The target is the fructose-specific IIB subunit of the PTS system from Bacillota.

Target sequence: MIAVCACPTGIAHTYMAQAALEKAALGRGHDIKIETQGAMGIENELSMQDVAEAQVIIFAVGVNVEGEERFHGKPSIMVEVGKAIENPAVVIEKAEKKGEEV

Starting antibody Fv, numbered sequentially along each chain: VH: QVQLQQSGPRLVRPSQTLSLTCAISGDSIDSIGASWSWIRQSPSRGLEWLGRTIYYKRWYNDYAVSVKSRITVNPDTSRNQFTLQLNSVTPEDTALYYCARLDFVPPGDDDDPKEYWGQGTLVTVSS VL: QSALTQPASVSGSPGQSITISCTGTSSDIGWGYYVNWYQQHPDKAPKVLLYEDSKRPSGVSSRFSGSKSGNTASLTISGLQAEDQADYHCSSLDSDVQLVFGGGTKLTVL

Computed backbone of the complex, before any changes:
């Protein structure tokens, strides 16, 4: 499972979403790698191997994702940053279901 | 078991800086998922969230639009405390100020939310 | 002025049920953000009463229940008791992912 977090309203919300999703994914037994795109640029960048190995990608975003073409054809869900912060478990459940549809 | 203890002056003159300190015991300020907030209360405005500092690999701040130009919230890991600085105060900044832990990471199943409040500090802004 | 609207006061007699409303907008409560409720006795800090719309922390009586529909959340207190006399506050996230509160409701038990 992989994700990208990007927020237009401030640096803190991007990393709050990353932290919330990491905790929820680990609590459900998933390995997850999360790239952030914010004022520090791209951090923890997802490699093409990471994308190829992942069953699903989560976009926790309020802006366009830089390098979006890397994820073309990958099963995905998109959620608002605030909802990923407040209820990451539902986001992980949606991602699980999306990855199983394949 | 987690306690937040506030300190700071109770009277501030207009145009000066209001400074308050919140000392934490029973947990570390750099706990993952924790959010450390300042909230004030007045009869005319009720409860008003002012801003927060959070720790995730490094410190980040988030400030209410109404005070964003005047506020700073600083963590101090060596003293396990965080501070409020509110610049250029007016009598409208007279309020009961609270520090609070209001976690942004949800509690686990069957766990209670981690919400803790300081005792409150009444700050009067007056000539 | 408060981002969320609550009645300034409500009252009830012991044993009655009362409901306190909290109305926001489509950008906060109506967007689906969780509502929390806080109880505040005189000279005390607020204490979380309900979280995630309707969940009760340990030690909170089942007499307290919460619901939400559209832009409005409701706190219901059944079997009203004298110790329930307090101020009650609601909260939500807003469109900036920042915490906002209602103006507060003073509950008087007659």
């Amino acid at each position: 499972m992989i994700a990208v977090c990007a927020c237009p309203t401030g640096i803190a919300h991007t990393y709050m979403a990353q932290a919330a999703l990491e905790k929820a994914a680990l609590g459900r037994g998933h390995d997850i790698k999360i790239e952030t795109q914010g004022a520090m640029g791209i951090e923890n960048e997802l490699s093409m191997q990471d994308v190829a190995e992942a069953q699903v990608i989560i976009f926790a975003v309020g802006v366009n994702v830089e390098g979006e073409e890397r994820f073309h054809g990958k099963p995905s869900i998109m959620v608002e940053v605030g909802k990923a912060i407040e209820n990451p478990a539902v986001v992980i459940e949606k991602a699980e279901k999306k990855g199983e549809e394949v | 078991q987690v306690q937040l203890q506030q300190s700071g002056p109770r009277l501030v003159r207009p145009s000066q800086t209001l400074s308050l300190t919140c000392a934490i015991s029973g947990d570390s300020i750099d706990s993952i998922g924790a959010s450390w907030s300042w909230i004030r209360q007045s009869p005319s405005r009720g409860l008003e969230w002012l801003g927060r500092t959070i720790y995730y690999k490094r410190w980040y701040n988030d400030y209410a639009v109404s005070v964003k130009s005047r506020i700073t919230v600083n963590p101090d890991t060596s003293r396990n405390q965080f501070t409020l600085q509110l610049n250029s105060v007016t009598p409208e900044d007279t309020a009961l100020y609270y520090c609070a832990r209001l976690d942004f990471v949800p509690p686990g199943d069957d766990d209670d939310p981690k919400e803790y409040w300081g005792q409150g500090t009444l700050v009067t802004v007056s000539s | 002025q408060s981002a969320l609207t609550q009645p300034a006061s409500v009252s009830g007699s012991p044993g009655q049920s009362i409901t306190i409303s909290c109305t926001g907008t489509s950008s906060d409560i109506g967007w689906g953000y969780y509502v929390n409720w806080y109880q505040q006795h005189p000279d005390k800090a607020p204490k979380v009463l309900l979280y995630e719309d309707s969940k009760r922390p340990s030690g909170v009586s089942s007499r307290f229940s919460g619901s939400k529909s559209g832009n409005t959340a409701s706190l219901t207190i059944s079997g009203l008791q004298a110790e329930d006399q307090a101020d009650y506050h609601c909260s939500s996230l807003d469109s900036d992912v920042q915490l906002v509160f209602g103006g507060g409701t003073k509950l008087t038990v007659l």

All structures and effects described here are computed predictions of the binding interface, not measurements.

The first mutant carries heavy-chain P106->L, replacing a CDR-H3 proline that rests on target P88. P106->L vs. the parent sequence: predicted weaker. The complex cannot be modelled reliably, so the cause is uncertain, though leucine may be too long for this spot. Proline stays.

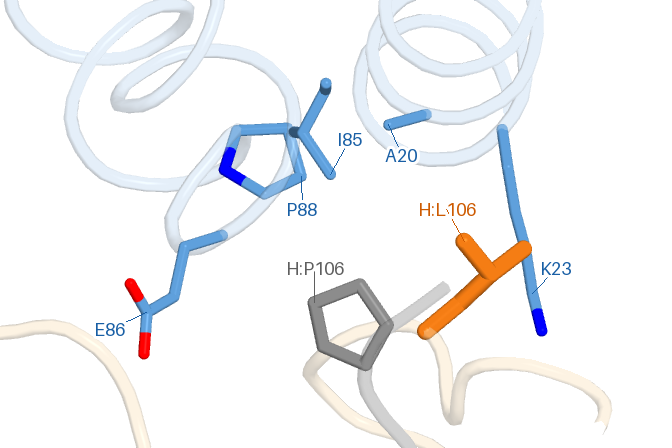
Heavy-chain P106->L, with the old side chain gray, the new one orange, and target residues including K23 and P88 blue. Each close-up shows one of several predicted models, with close polar atoms joined by dashes; the text goes by what most predictions agree on, which may be fewer bonds.

Heavy-chain R52->N comes with light-chain W31->H and V97->N. On the target, the arginine touches M16, the tryptophan E80 and K83, and the valine H13 and G82. In the presence of these mutations, predicted binding appears greatly diminished. No dependable structure emerges, and with several contact sites altered at once, none can be singled out.

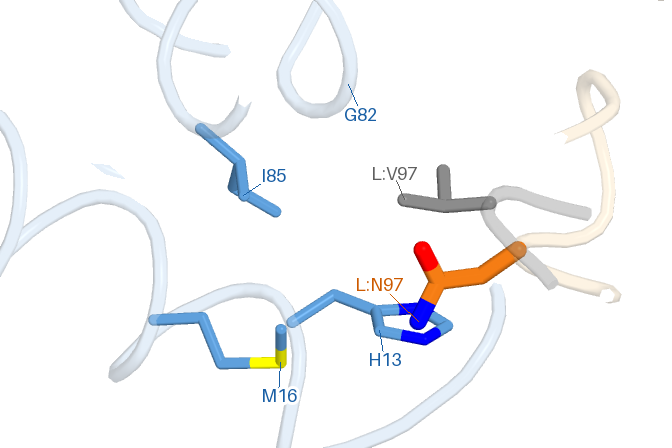
Light-chain V97->N, overlaid on the parent pose, near target H13, M16, G82 and I85.

Light-chain L93->K changes a CDR-L3 leucine lying against target E86. Taken alone, this mutant may well bind as tightly as the parent sequence, according to the prediction, and it is not kept. The lysine forms a salt bridge with target E86, but the cost of desolvating the charges may cancel the benefit. Contacts elsewhere are both gained and lost.

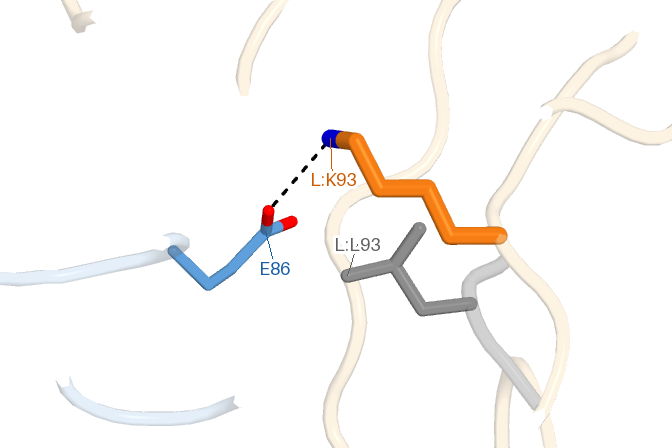
Light-chain L93->K beside target E86.

Heavy-chain N61->V and P106->Y replace an asparagine that grazes target A12 and the proline on target P88. It seems from the modelling that this mutant binds far less strongly than the parent sequence. Its placement is uncertain; a bulky ring at heavy-chain 106 could crowd the target, but the valine may also contribute.

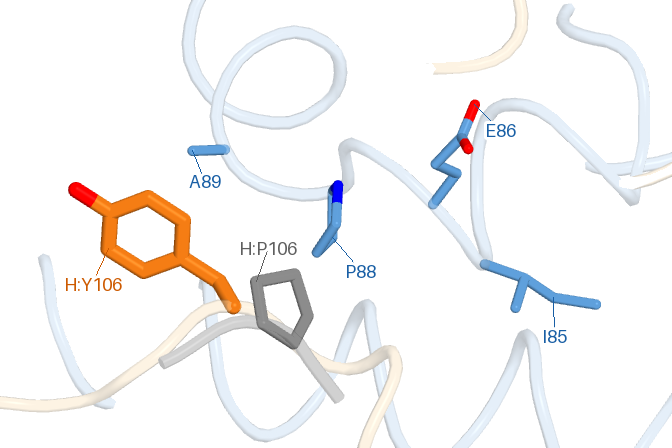
Heavy-chain P106->Y near target I85, E86, P88 and A89.

Heavy-chain R58->M and N61->W alter CDR-H2, where the arginine lies on target M40 and the asparagine skims target A12. This pair vs. the parent sequence: predicted weaker. Without a trustworthy model of the complex, lost charge and added bulk both remain possible causes.

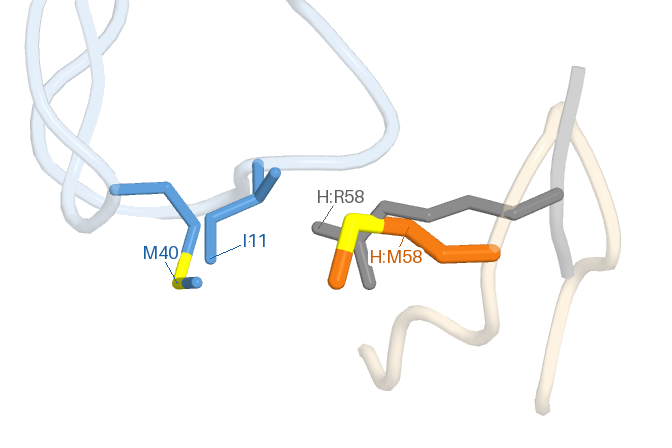
Heavy-chain R58->M near target I11 and M40.

Heavy-chain N61->L and F104->W are combined with light-chain V97->Q. The asparagine just reaches target A12, the phenylalanine sits among target M16, A19 and I85, and the valine meets target H13 and G82. With these mutations present, computed binding appears sharply diminished. No clear binding mode results. Tryptophan may overfill the nonpolar patch, or glutamine may suit the valine's site poorly.

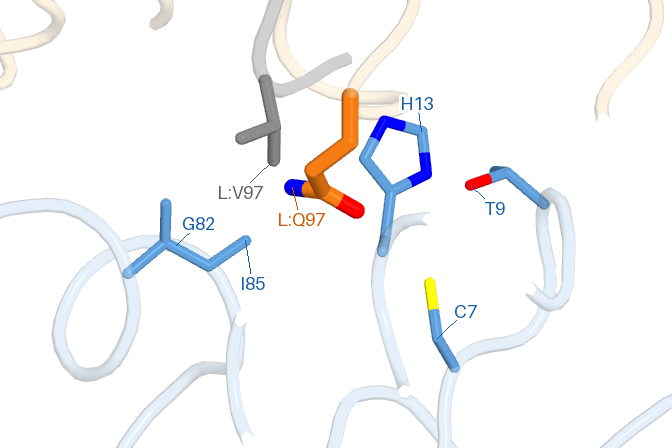
Light-chain V97->Q near target T9, H13, G82 and I85.

Light-chain W31->G removes a CDR-L1 side chain that leans on target E80 and K83, at a position with a backbone hydrogen bond to the latter. Taken alone, this mutant is predicted to bind more tightly, and it becomes the parent sequence. The backbone bond survives, light-chain Y33 gains a hydrogen bond to target E80, and light-chain V97 shifts from target G82 to I85, while heavy-chain R58 leaves target M40. Removing the indole probably lets the neighbouring tyrosine reach the carboxylate.

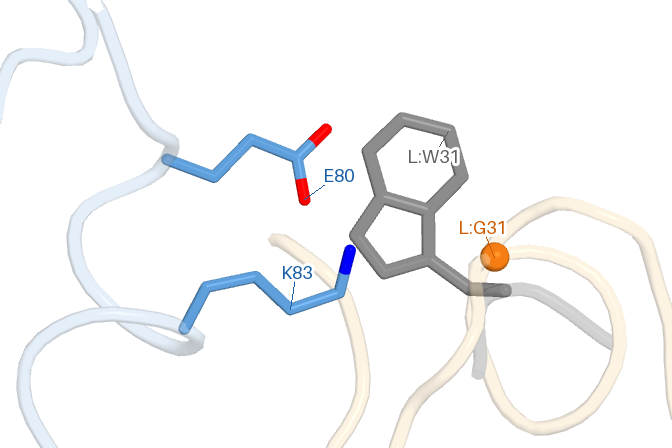
Light-chain W31->G beside target E80 and K83.

The next mutant has light-chain Y33->F, Y34->R and L93->I. The first tyrosine hydrogen-bonds to target E80 and covers G82 and K83, the second bonds to target E86 and N87, and the leucine now only brushes target E86. It seems that this mutant binds less strongly in the model than the parent sequence. The arginine still engages target E86 and N87, and the isoleucine touches target G82 and E86. Phenylalanine keeps the ring packing but cannot bond to target E80, a plausible cause that is not tested separately.

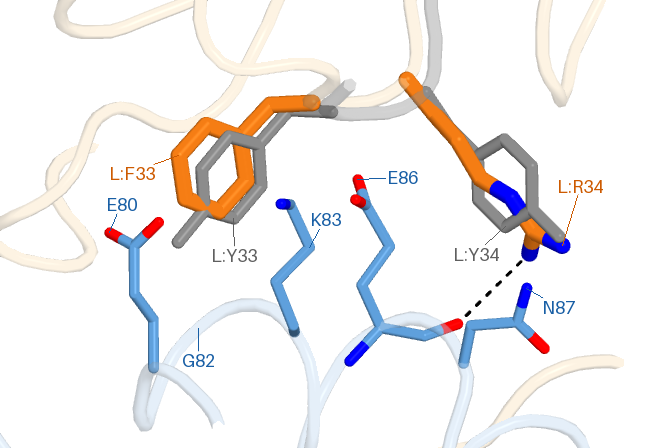
Light-chain Y33->F and Y34->R with target E80, G82, K83, E86 and N87.

Heavy-chain R58->S accompanies light-chain Y33->E. The arginine now hydrogen-bonds to target Y15 and pairs with target E43, while the tyrosine bonds to target E80. These mutations vs. the parent sequence: predicted much weaker. The geometry is unresolved, but serine cannot keep the salt bridge, and glutamate would likely be repelled by target E80 and E86.

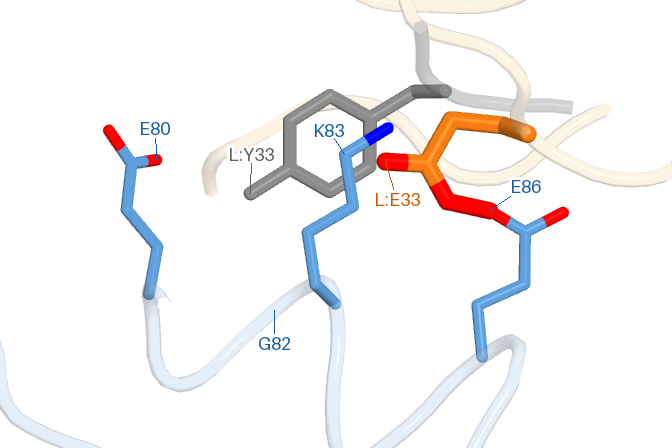
Light-chain Y33->E near target E80, G82, K83 and E86.

Heavy-chain F104->M and light-chain V97->N change two residues that share target I85, the first also touching target M16 and A19, the second target H13. In their presence, predicted binding appears greatly diminished. No reliable complex shows why, though a flexible chain and a polar amide may cover this largely nonpolar surface poorly.

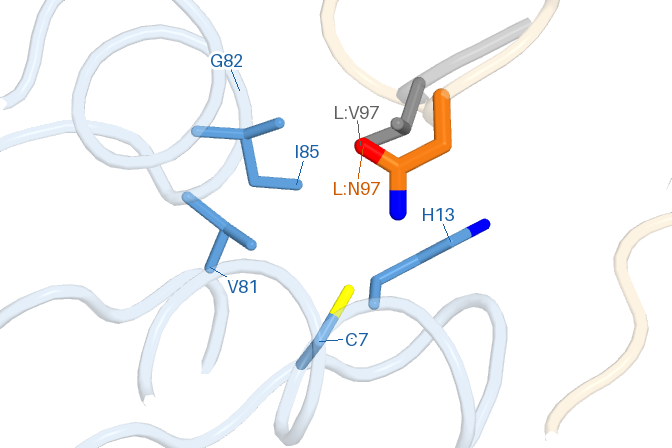
Light-chain V97->N, overlaid on the parent pose, near target H13, V81, G82 and I85.

Heavy-chain F104->R and light-chain Y33->F replace the ring on target M16, A19 and I85 and the tyrosine bonded to target E80. On the computed evidence, this mutant may well bind far less tightly than the parent sequence. It cannot be placed with confidence. Burying a charge among nonpolar residues is probably costly, and the missing hydroxyl may add to that.

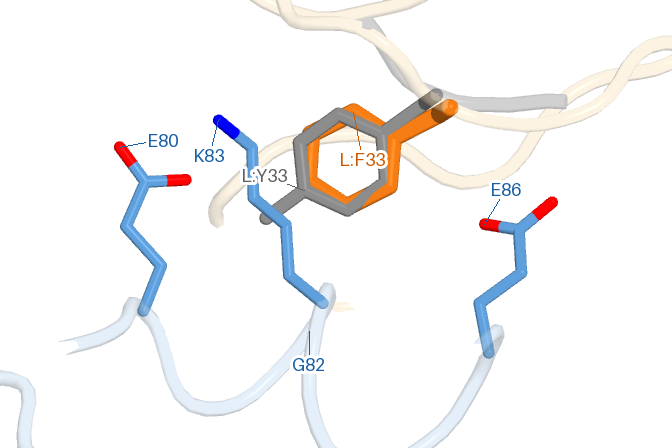
Light-chain Y33->F near target E80, G82, K83 and E86.

Heavy-chain I54->V and Y56->S come with light-chain L93->R. The isoleucine touches target M16; the tyrosine spans target Y15, Q18 and A19 and bonds to E22; the leucine grazes target E86. It seems that this mutant binds much less strongly in the prediction than the parent sequence. Its contacts are uncertain, but shrinking both CDR-H2 side chains would plausibly uncover the target helix.

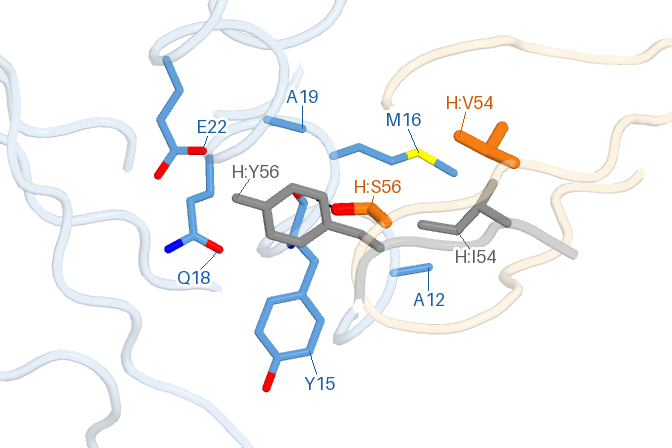
Heavy-chain Y56->S and I54->V near target Y15, M16, Q18, A19 and E22.

Heavy-chain Y60->L and P106->V replace a tyrosine on target I11, A12 and Y15 and the proline on target P88. This pair vs. the parent sequence: predicted stronger, and both are carried forward. Leucine retains target A12 and Y15, valine lightly touches target K23, and heavy-chain R58 settles against target Y15. A smaller residue at heavy-chain 60 may let CDR-H2 fit the helix more closely.

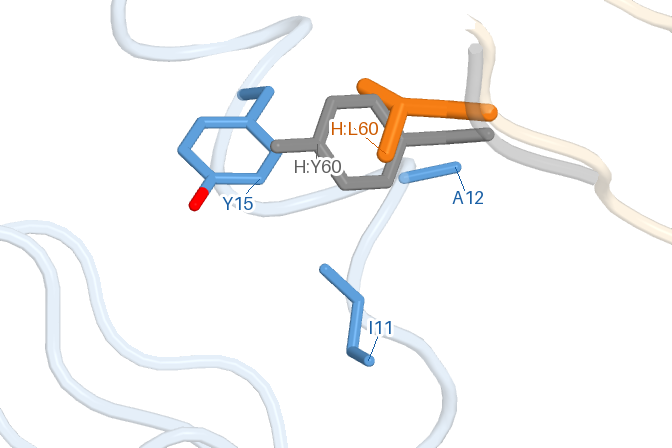
Heavy-chain Y60->L beside target I11, A12 and Y15.

Heavy-chain F104->V and light-chain Y33->T replace two rings, the first on target M16, A19 and I85, the second on target E80, G82, K83 and E86. With both mutations present, modelled binding appears greatly diminished. No convincing arrangement is found; short, branched side chains probably cannot span the same surfaces.

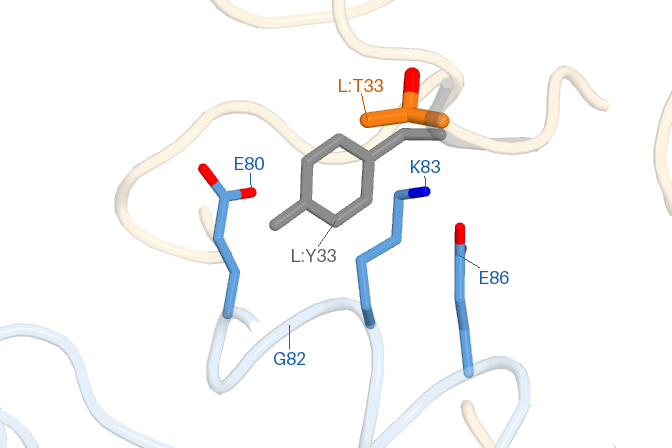
Light-chain Y33->T, overlaid on the parent pose, near target E80, G82, K83 and E86.

Heavy-chain V105->R joins light-chain Y33->N and S95->I. The valine rests on target A20 and K23, the tyrosine bonds to target E80, and the serine just reaches that same glutamate. This mutant may well bind far less tightly than the parent sequence, by prediction. The structure is too uncertain to read, but arginine could repel target K23, and asparagine gives up the ring's packing.

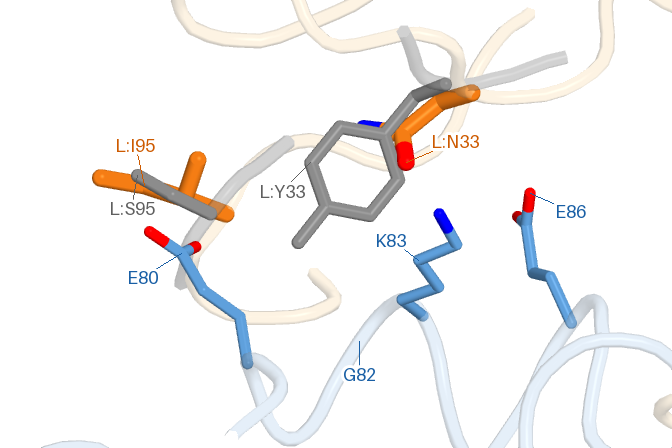
Light-chain Y33->N and S95->I near target E80, G82, K83 and E86.

Heavy-chain I54->Y is combined with light-chain Y34->W and L93->H. The isoleucine meets target M16, the tyrosine bonds to target E86 and N87, and the leucine skims target G82 and E86. It seems from the computation that this mutant binds far less strongly than the parent sequence. Larger rings may crowd the interface, though there is no dependable model to confirm it.

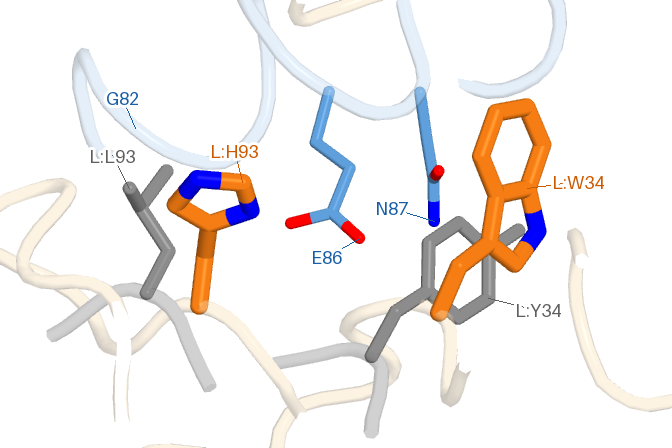
Light-chain Y34->W and L93->H near target G82, E86 and N87.

Heavy-chain V106->P restores proline in place of a valine that brushes target K23. V106->P vs. the parent sequence: predicted equivalent, so valine stays. Proline regains target P88 without evident benefit, which points to heavy-chain Y60->L as the source of that earlier pair's gain.

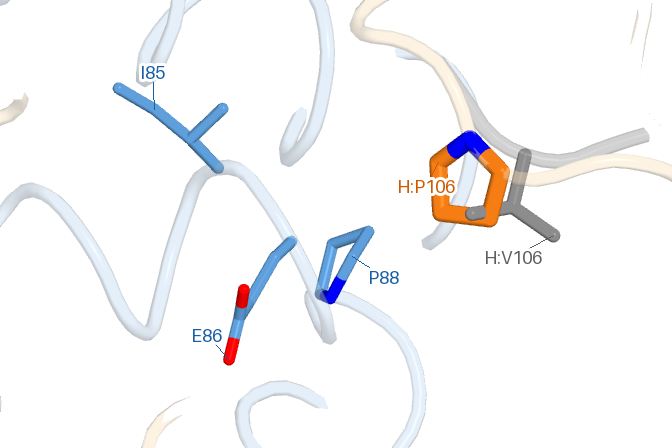
Heavy-chain V106->P near target I85, E86 and P88.

Heavy-chain I32->T, Y56->H and L60->A come together. The isoleucine has no lasting target contact, the tyrosine covers target Y15, Q18 and A19 and bonds to E22, and the leucine touches target A12 and Y15. In their presence, predicted binding appears enhanced, and all three are kept. Histidine preserves the tyrosine's contacts, and alanine adds target I11 to the leucine's. Heavy-chain K57 gains a salt bridge with target E22, while heavy-chain R58 loses its hydrogen bond to target Y15. Smaller side chains may seat the loop closer, but no single mutation can be credited.

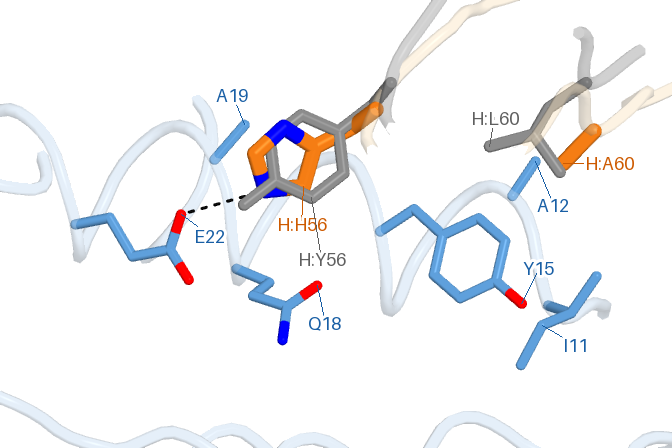
Heavy-chain Y56->H and L60->A with target I11, A12, Y15, Q18, A19 and E22.

This mutant is the best overall, with a confidently modelled interface and predicted binding far stronger than the start's. It carries light-chain W31->G and heavy-chain I32->T, Y56->H, Y60->A and P106->V.

Final sequence: VH: QVQLQQSGPRLVRPSQTLSLTCAISGDSIDSTGASWSWIRQSPSRGLEWLGRTIYHKRWANDYAVSVKSRITVNPDTSRNQFTLQLNSVTPEDTALYYCARLDFVVPGDDDDPKEYWGQGTLVTVSS VL: QSALTQPASVSGSPGQSITISCTGTSSDIGGGYYVNWYQQHPDKAPKVLLYEDSKRPSGVSSRFSGSKSGNTASLTISGLQAEDQADYHCSSLDSDVQLVFGGGTKLTVL

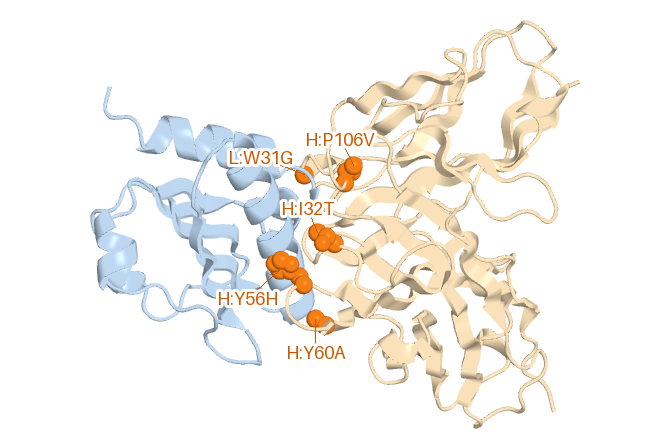
The final complex, with the target pale blue, the binder pale orange, and side chains that differ from the start as orange spheres.

The predictions favor a binder that covers two helical stretches of the target. Along target I11 to K23, they favor a hydrogen-bonding ring at heavy-chain 56, a small residue at heavy-chain 60, and nonpolar packing from heavy-chain I54 and V105. Heavy-chain K57 and R58 supply positive charges for target E22 and E43. Heavy-chain F104 and light-chain V97 bridge to target I85 on the second stretch, where light-chain Y33 and Y34 provide packing and hydrogen bonds, with glycine preferred to tryptophan at light-chain 31.

Every mutant altering heavy-chain N61 or F104, or light-chain Y33, Y34 or V97, is predicted weaker, although each also carries other mutations. The predictions likewise argue against residues larger than proline or valine at heavy-chain 106 and, more tentatively, against charge on the patch formed by target M16, A19 and I85, or an acid facing target E80 and E86.